The starting design is an antibody Fv directed at a DUF2795 domain-containing protein from Actinomycetaceae.

Target: MREIYEQLAKGLFPIADQVRDDGESGLEELEYLYKYDPAAAISSASDTLINHDVKLPDHLYELFKQVGQPGDYLDEDFADLEEIYLRQ

Starting design: VH: QVQLQQSGPRLVRPSQTLSLTCAISGDSVSSSLVIWSWIRQSPSRGLEWLGRTLYANRWRNEYAVSVKSRITVNPDTSRNQFTLQLNSVTPEDTALYYCARFNIRDDDDDREYWGQGTLVTVSS VL: QSALTQPASVSGSPGQSITISCTGTSSDVGEDYEVTWYQQHPDKAPKVLLYYNSRRASGVSSRFSGSKSGNTASLTISGLQAEDQADYHCSSWIFYTEWVFGGGTKLTVL

The predicted pose of the binder on its target:
């Protein structure tokens, strides 16, 4: 579980930072938040991708799927990211 | 300086809902990288974190497993406060309740502030 | 009980040094957890003494020091004074956002 979260953060946070608007959390803020709230940090980065309609790379999709199942903390985030990923 | 002022009833009957308010001055409840928590203290259980809310692109709540089915923590941006609601209380919920602010970004004394505490007795 | 274990009580005489331990269970508290220490006098909210295991909060005497080795954090109070008589707590944040507290230690200065 912890290792999957770490791999997700390593891949996801730079993407979120690259596509974000000024009002969205940048890389440094996401890394600070991750230290105390890993799930919230991943969710915040996910919101940025969702807001900009950004498709996950295949390897991050497969990682997120492992921690975004129904009943998991990140289930709603994954549902939204999966909708974008499967589109087209 | 950040100050947290608590309010709410001191006596609640069993099966009722315990409701407490934490008013914030010197900061905004919607500040980024700030965790707003409720903690309680009793002789039998010591200090016990109950739950929190924080704003990171949206409001995010987490609750301790022991109370998860009965608790809600709500931010209120218009009044700059956050609240605790604990449903279906029993005498085991009798405790001194605190609100607290934890700023993840700060590496100094501004990192953590506690309210003054509210003793809530659950009794018929 | 708590994921952080403290002794229930510790005592010492004025001028002595004492140490209070805070030990995490390895299952829920990672090796890299950071401990905050609190002093609590009767009828008052806890006051932060140390954070990041050993960094003193502003205005806290250098008589208070902290260290961490493996899963055990330690608070050391040197040159004990009567005003040090209080409850001492440790806390840490664990993975999945839970804030956990030790059971607390009552320090008696005799």
């Amino acid at each position: 579980m912890r290792e999957i979260y770490e791999q997700l953060a390593k891949g996801l946070f730079p993407i979120a930072d690259q596509v974000r608007d000024d009002g969205e959390s940048g890389l440094e803020e996401l890394e600070y938040l991750y230290k105390y709230d890993p799930a919230a940090a991943i969710s915040s980065a996910s919101d940025t991708l969702i807001n900009h309609d950004v498709k996950l790379p295949d390897h991050l999709y497969e990682l997120f799927k492992q921690v975004g199942q129904p009943g998991d903390y990140l289930d709603e985030d994954f549902a939204d990211l999966e909708e974008i990923y499967l589109r087209q | 300086q950040v100050q947290l002022q608590q309010s709410g009833p001191r006596l609640v009957r069993p099966s009722q809902t315990l409701s407490l308010t934490c008013a914030i001055s010197g900061d905004s409840v919607s500040s980024s990288l700030v965790i707003w928590s409720w903690i309680r203290q009793s002789p039998s259980r010591g200090l016990e974190w109950l739950g929190r809310t924080l704003y990171a692109n949206r409001w995010r709540n987490e609750y301790a497993v022991s109370v998860k089915s009965r608790i809600t923590v709500n931010p209120d941006t218009s009044r700059n406060q956050f609240t605790l609601q604990l449903n279906s209380v029993t005498p085991e919920d009798t405790a001194l309740y605190y609100c607290a602010r934890f700023n993840i970004r700060d590496d100094d004394d501004d990192r953590e502030y506690w309210g003054q505490g509210t003793l809530v007795t659950v009794s018929s | 009980q708590s994921a952080l274990t403290q002794p229930a009580s510790v005592s010492g005489s004025p001028g002595q040094s004492i140490t209070i331990s805070c030990t995490g269970t390895s299952s829920d508290v990672g090796e890299d957890y950071e401990v905050t220490w609190y002093q609590q006098h009767p009828d008052k909210a806890p006051k932060v003494l140390l954070y990041y295991n050993s960094r003193r909060a502003s205005g806290v005497s250098s008589r208070f020091s902290g260290s961490k080795s493996g899963n055990t954090a330690s608070l050391t109070i040197s040159g004990l004074q009567a005003e040090d008589q209080a409850d001492y707590h440790c806390s840490s944040w664990i993975f999945y956002t839970e804030w956990v507290f030790g059971g607390g230690t009552k320090l008696t200065v005799l």

Every structure here is predicted, and every binding outcome is inferred from those models rather than measured. Numbering runs sequentially along each chain. Binder residues are marked heavy or light, and unmarked residues belong to the target.

The heavy CDR-H2 loop meets an acidic surface: heavy R52 pairs with target D37, heavy R58 with D47 and D77, and heavy R60 with D47. Target Y36 lies against heavy F102, heavy I104 and light W93, and hydrogen-bonds to heavy R111. In CDR-L3, light F95 and light Y96 cover the target's N-terminal end. Each round is compared with the parent sequence, meaning the best design so far.

What do heavy R60H and light T97Y together do to predicted binding?

Result: It is essentially unchanged, and the parent sequence stays. Histidine gives up the salt bridge to D47 but still rests on A40 and S43, and hydrogen-bonds to S44 and Y73, which may compensate. The tyrosine in CDR-L3 lies against D37, as threonine does.

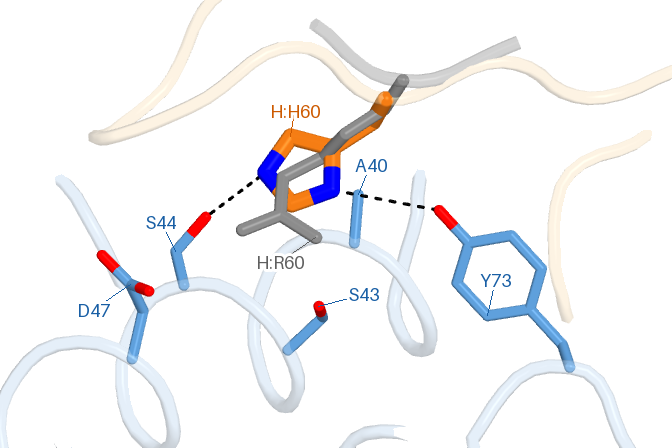
Heavy R60H near target S43, S44, D47 and Y73, with the old side chain gray, the new one orange and target residues blue. These views use one predicted model apiece and draw its polar contacts as dashes; the text goes by what most predictions agree on, which may be fewer bonds.

If heavy L54R and light F95D are the only differences from the parent sequence, does binding remain the same?

Result: No, it is predicted to fall sharply. In the parent sequence, heavy L54 in CDR-H2 grazes D37, while light F95 packs against R2, Y5 and P38. Trading that ring for a small charged group plausibly costs packing, but the variant cannot be placed reliably, so its contacts are unknown.

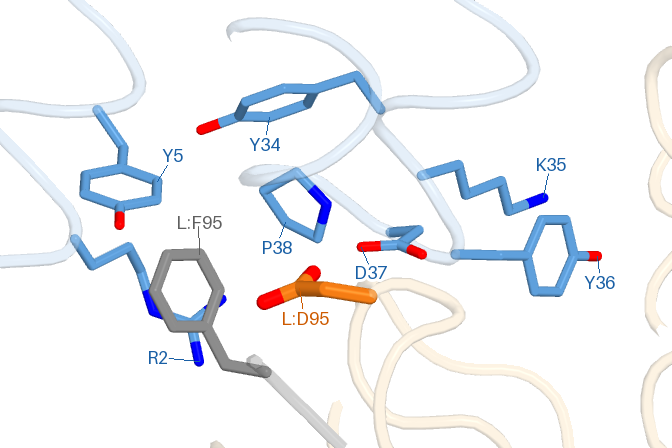
Light F95D, laid onto the earlier design's pose, near target R2, Y5 and P38.

Do heavy L33H and heavy R60M weaken or strengthen binding?

Result: They weaken it in the model. Histidine in CDR-H1 loses most of leucine's contact with E29. Methionine packs against A40, S43 and Y73 but cannot replace arginine's salt bridge or hydrogen bond. Heavy N57 and heavy R58 also lose hydrogen bonds to S44 and S43, respectively, so a thinner polar network may be responsible.

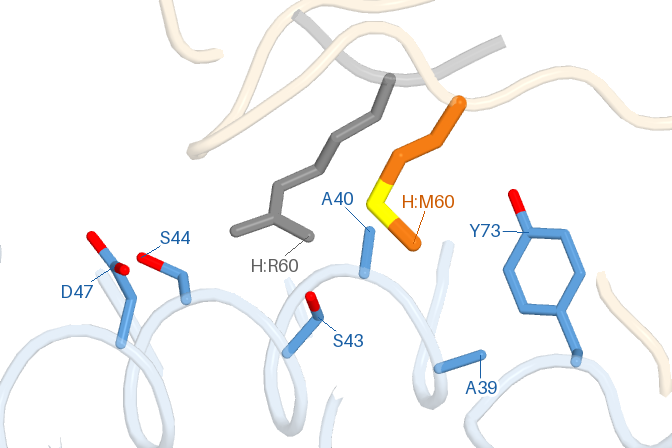
Heavy R60M near target A40, S43, D47 and Y73.

How does heavy L54R with light T97A stack up against the parent sequence?

Result: Far behind it on predicted binding. The new arginine forms a salt bridge with D37, which alanine only brushes. Meanwhile heavy N57 trades its bonds to S44 for one to D47, and heavy R58 switches from D47 to E76. Another arginine may disturb this already positive loop, though neither swap is tested alone.

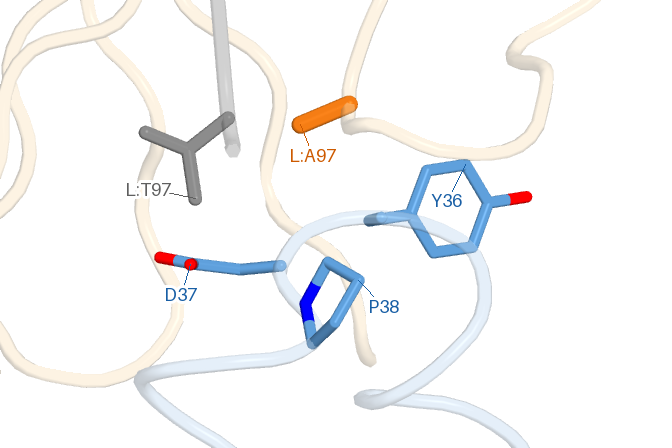
Light T97A near target Y36, D37 and P38.

What consequence do light Y52P and light I94L have for binding?

Result: Predicted binding becomes stronger, and both swaps enter the parent sequence. Proline in CDR-L2 drops tyrosine's faint contact with K35 and Y36, while leucine in CDR-L3 just reaches Y36. The benefit may be indirect: neighbouring light Y51 now packs against Y36 and hydrogen-bonds to it, and heavy N57 gains a bond to T48.

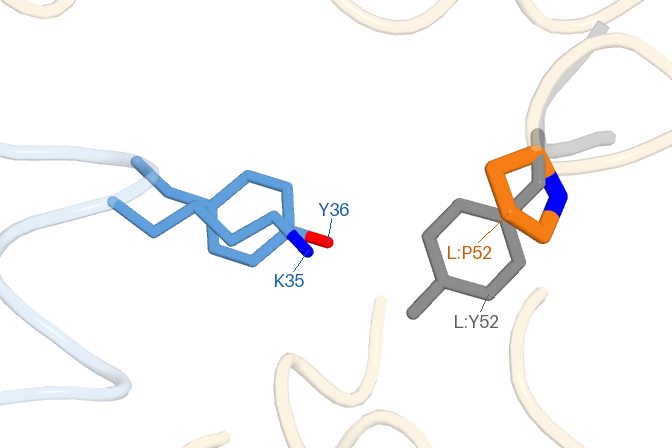
Light Y52P near target K35 and Y36.

With heavy D106E as the only difference, does binding remain the same?

Result: Yes, it is predicted to stay about level, and the swap is not kept. This CDR-H3 aspartate only skims Y32, and the longer glutamate finds no lasting partner. Hydrogen bonds gained elsewhere, to E29 and D37, bring no clear advantage.

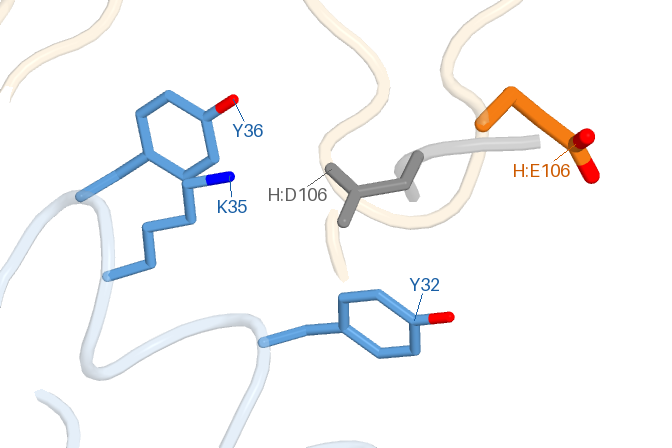
Heavy D106E near target Y32, K35 and Y36.

Does light Y96L weaken or strengthen binding?

Result: Neither; computed binding is steady, and tyrosine stays. In the current parent sequence, its ring rests on M1. Leucine instead lies against Y5 and Y73 and bonds to Y73 through its own backbone, apparently an even exchange.

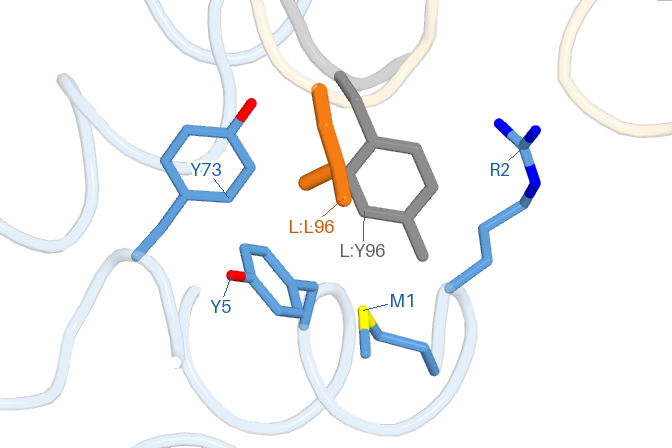
Light Y96L near target M1, Y5 and Y73.

How does heavy L33I with heavy R60T compare with the parent sequence?

Result: Behind it on predicted binding. Isoleucine keeps contact with E29 but shifts from target Y32 to target L33. The short threonine hardly reaches A40 and Y73, losing arginine's packing, its bond to S43 and its salt bridge to D47. That looks the likelier cost, although the two swaps are not separated.

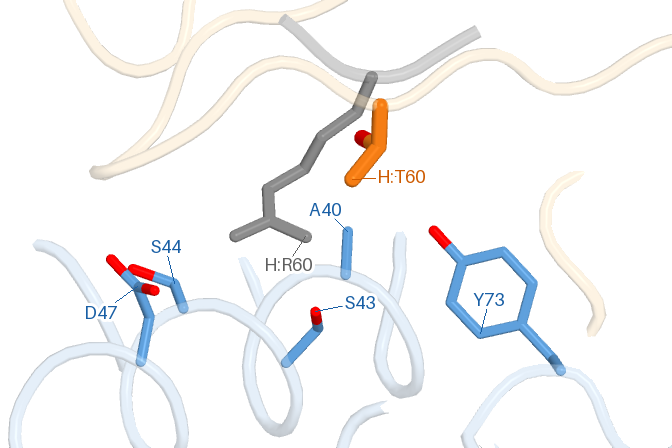
Heavy R60T near target A40, S43, D47 and Y73.

What does light Y96F do to binding?

Result: Modelled binding becomes stronger, and the swap is carried forward. Without its hydroxyl, the ring keeps contact with M1 and also packs against Y5 and Y73. This pocket of methionine and aromatic side chains seems to suit a nonpolar ring, which here reaches all three residues where leucine reaches only the tyrosines.

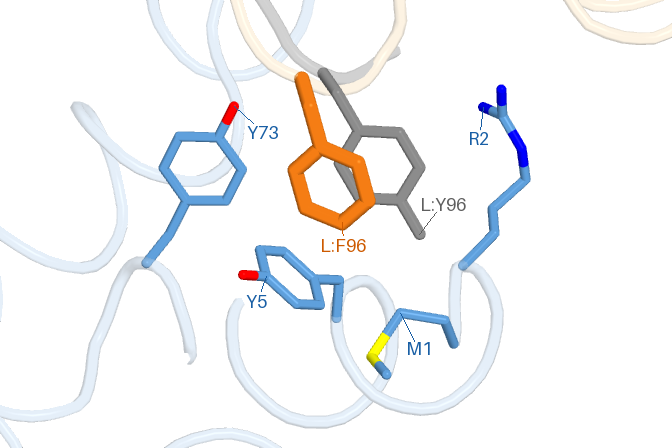
Light Y96F near target M1, Y5 and Y73.

If heavy A56H and heavy R105G are made together, does binding remain the same?

Result: No, a large drop is predicted. Alanine in CDR-H2 only brushes target L33 and S44, whereas histidine packs against the former and hydrogen-bonds to S25, E29 and S44. However, adjacent heavy N57 loses its hold on E24 and the backbones of S25 and S44. Heavy position 105 grazes Y32 either way. Histidine may crowd its neighbour, or glycine may loosen CDR-H3.

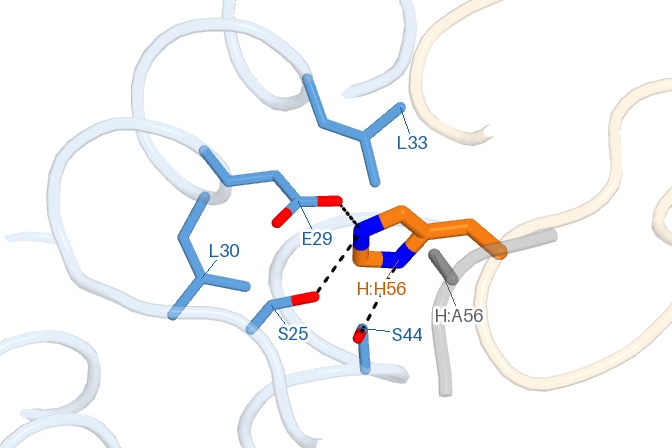
Heavy A56H near target S25, E29, L33 and S44.

Does heavy N57Q weaken or strengthen binding?

Result: Neither; the prediction holds steady, and asparagine stays. The longer amide preserves hydrogen bonds to T48 and the backbones of S25 and S44. It exchanges bonds to those serines' side chains for packing, seemingly at little cost.

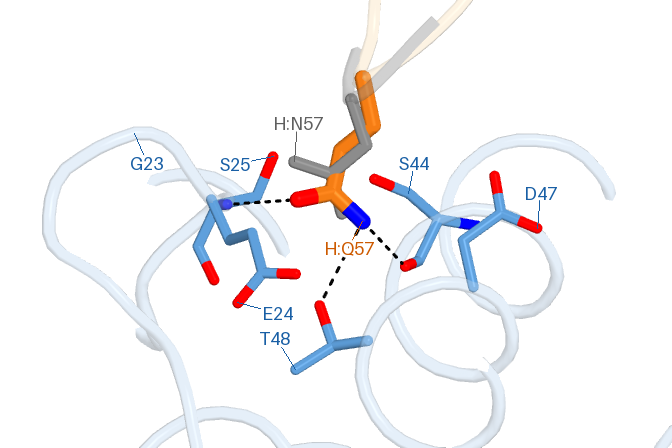
Heavy N57Q near target E24, S25, S44 and T48.

How does heavy R60F stack up against the parent sequence?

Result: Roughly level in predicted binding, so it is not adopted. Phenylalanine loses the bond to S43 and the salt bridge to D47 but lies against A40, S43 and Y73, while heavy N57 finds new bonds to S43. The salt bridge thus appears dispensable when a ring covers this surface.

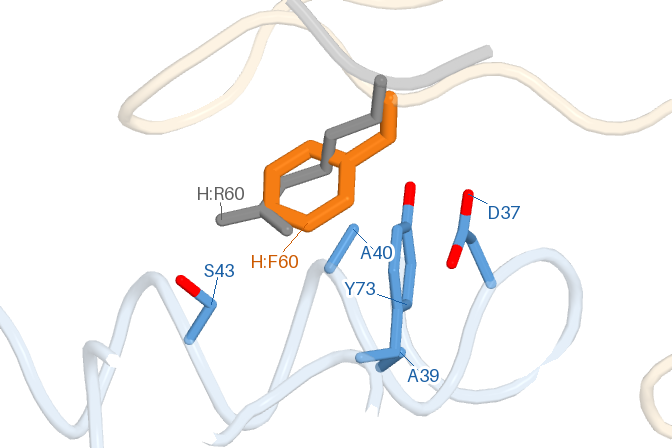
Heavy R60F near target A40, S43 and Y73, with the old binder laid onto the new pose.

What consequence do heavy L33F and light Y33A have for binding?

Result: Little or none is predicted, and neither is kept. Phenylalanine adds E28 to leucine's contacts with E29 and Y32. Alanine in CDR-L1 gives up tyrosine's packing and hydrogen bond with R2. A gain may offset a loss, or both may be minor.

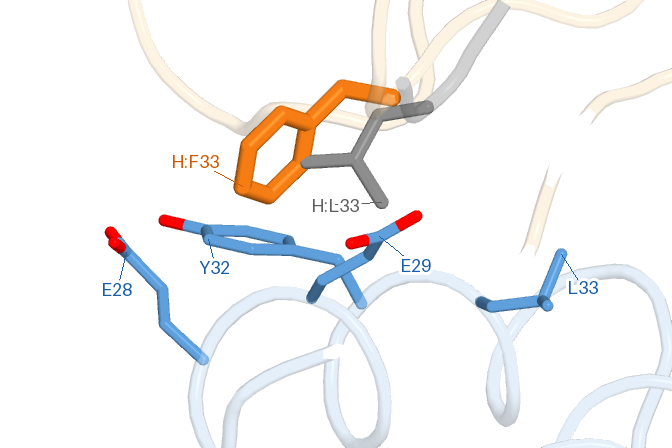
Heavy L33F near target E28, E29 and Y32.

If heavy I104M and light T97G are the only differences, does binding remain the same?

Result: No, it is predicted to increase, and both join the parent sequence. Methionine in CDR-H3 packs against target L33 and Y36, just as isoleucine does. Glycine loses threonine's hydrogen bond to D37, while heavy L33 gains contact with target L33. The flexible methionine may fit this hydrophobic patch better, but the contacts do not reveal which swap helps.

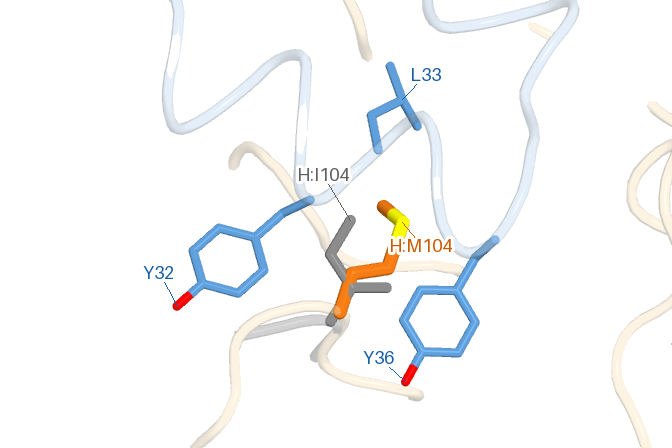
Heavy I104M near target Y32, L33 and Y36.

Does heavy R60Y weaken or strengthen binding?

Result: Neither; expected binding is steady, and arginine stays. Tyrosine reproduces the packing against A40, S43 and S44 and the hydrogen bond to S43. A new bond to the S44 backbone may help make up for the missing salt bridge.

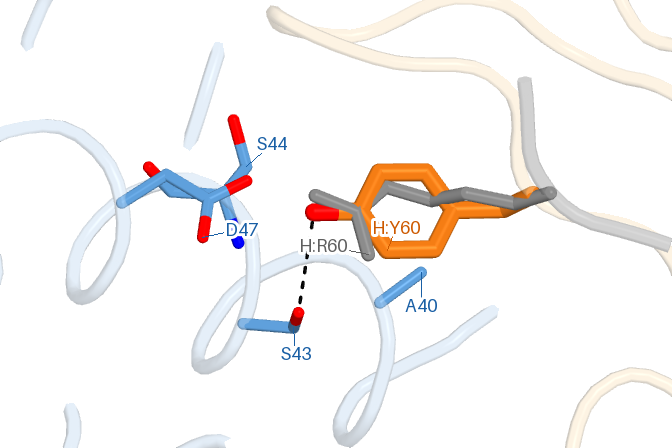
Heavy R60Y near target A40, S43, S44 and D47.

How does light Y33F compare with the parent sequence?

Result: About level on computed binding, so the parent sequence stands. Phenylalanine keeps neither tyrosine's hydrogen bond nor its packing with R2, and light D32 loses its salt bridge to the same residue. These CDR-L1 contacts seem to contribute little.

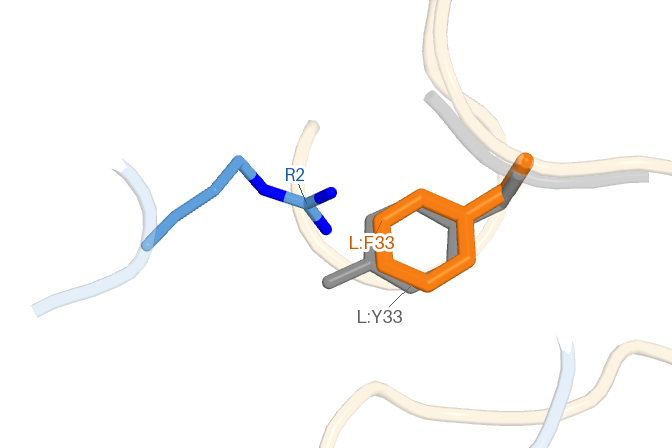
Light Y33F near target R2.

What do heavy N57Q and light F96N together do to binding?

Result: Predicted binding is about unchanged, and neither is retained. Glutamine keeps the bond to the S44 backbone, loses the one to its side chain, and adds contacts with E24 and T48. Asparagine gives up the ring's packing against Y5 and Y73. Given the earlier gain from phenylalanine, the contacts do not fully explain this tie.

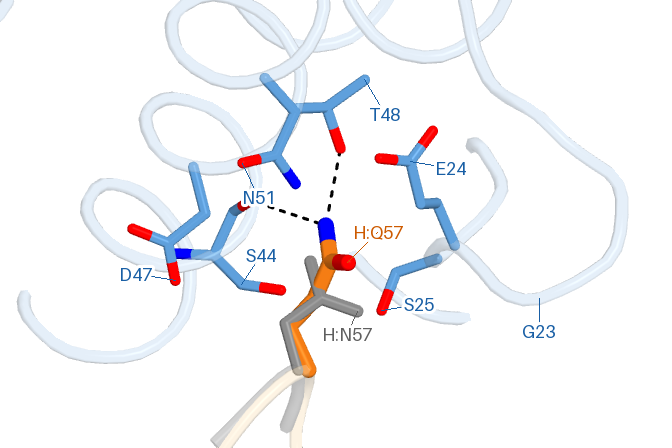
Heavy N57Q near target E24, S44 and T48.

With heavy S32D and heavy R52K in place, does binding remain the same?

Result: Yes, approximately, according to the model, and the parent sequence is kept. Aspartate in CDR-H1 replaces a hydrogen bond to E29 with a nearby like charge, yet no clear penalty shows. Lysine preserves the salt bridge to D37, suggesting that either positive side chain can serve.

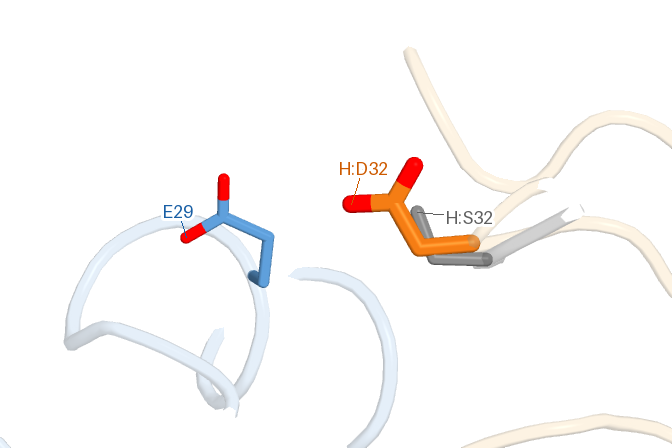
Heavy S32D near target E29.

The best design overall carries heavy I104M with light Y52P, light I94L, light Y96F and light T97G. It is predicted to bind far better than the start, with a confidently modelled interface.

Final design: VH: QVQLQQSGPRLVRPSQTLSLTCAISGDSVSSSLVIWSWIRQSPSRGLEWLGRTLYANRWRNEYAVSVKSRITVNPDTSRNQFTLQLNSVTPEDTALYYCARFNMRDDDDDREYWGQGTLVTVSS VL: QSALTQPASVSGSPGQSITISCTGTSSDVGEDYEVTWYQQHPDKAPKVLLYPNSRRASGVSSRFSGSKSGNTASLTISGLQAEDQADYHCSSWLFFGEWVFGGGTKLTVL

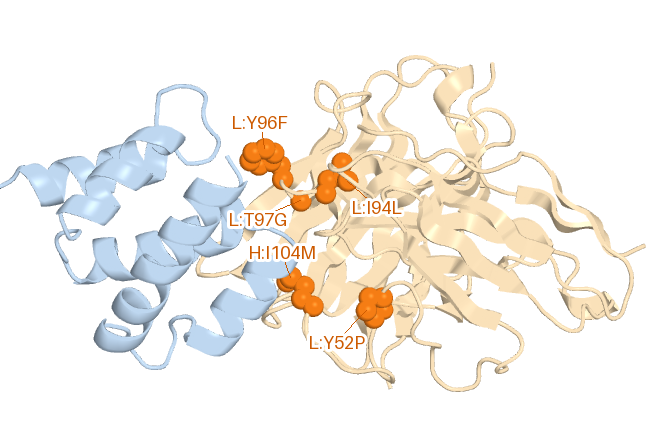
The whole final complex, with the target pale blue, the binder pale orange and side chains that differ from the start as orange spheres.

What does this target want from a binder? The predictions favor hydrophobic and aromatic packing around target L33 and Y36, supplied by heavy F102, heavy M104 and light W93, with a hydrogen bond from heavy R111. They also favor nonpolar rings at light 95 and 96, beside target Y5, although asparagine at light 96 is tolerated alongside heavy N57Q. Light P52 with light L94, and heavy M104 with light G97, are supported only as pairs.

Across D37, D47 and D77, the favored design places positive side chains at heavy 52, 58 and 60, with an amide at heavy 57 bonding to S44. Heavy 60 accepts an aromatic ring about as well as arginine, whereas methionine and threonine fall behind when paired with swaps at heavy 33.

The combinations most worth avoiding are heavy L54R with either light F95D or light T97A, and heavy A56H with heavy R105G. An added salt bridge or hydrogen bond is no promise of better predicted binding, particularly when neighbouring residues lose their own partners.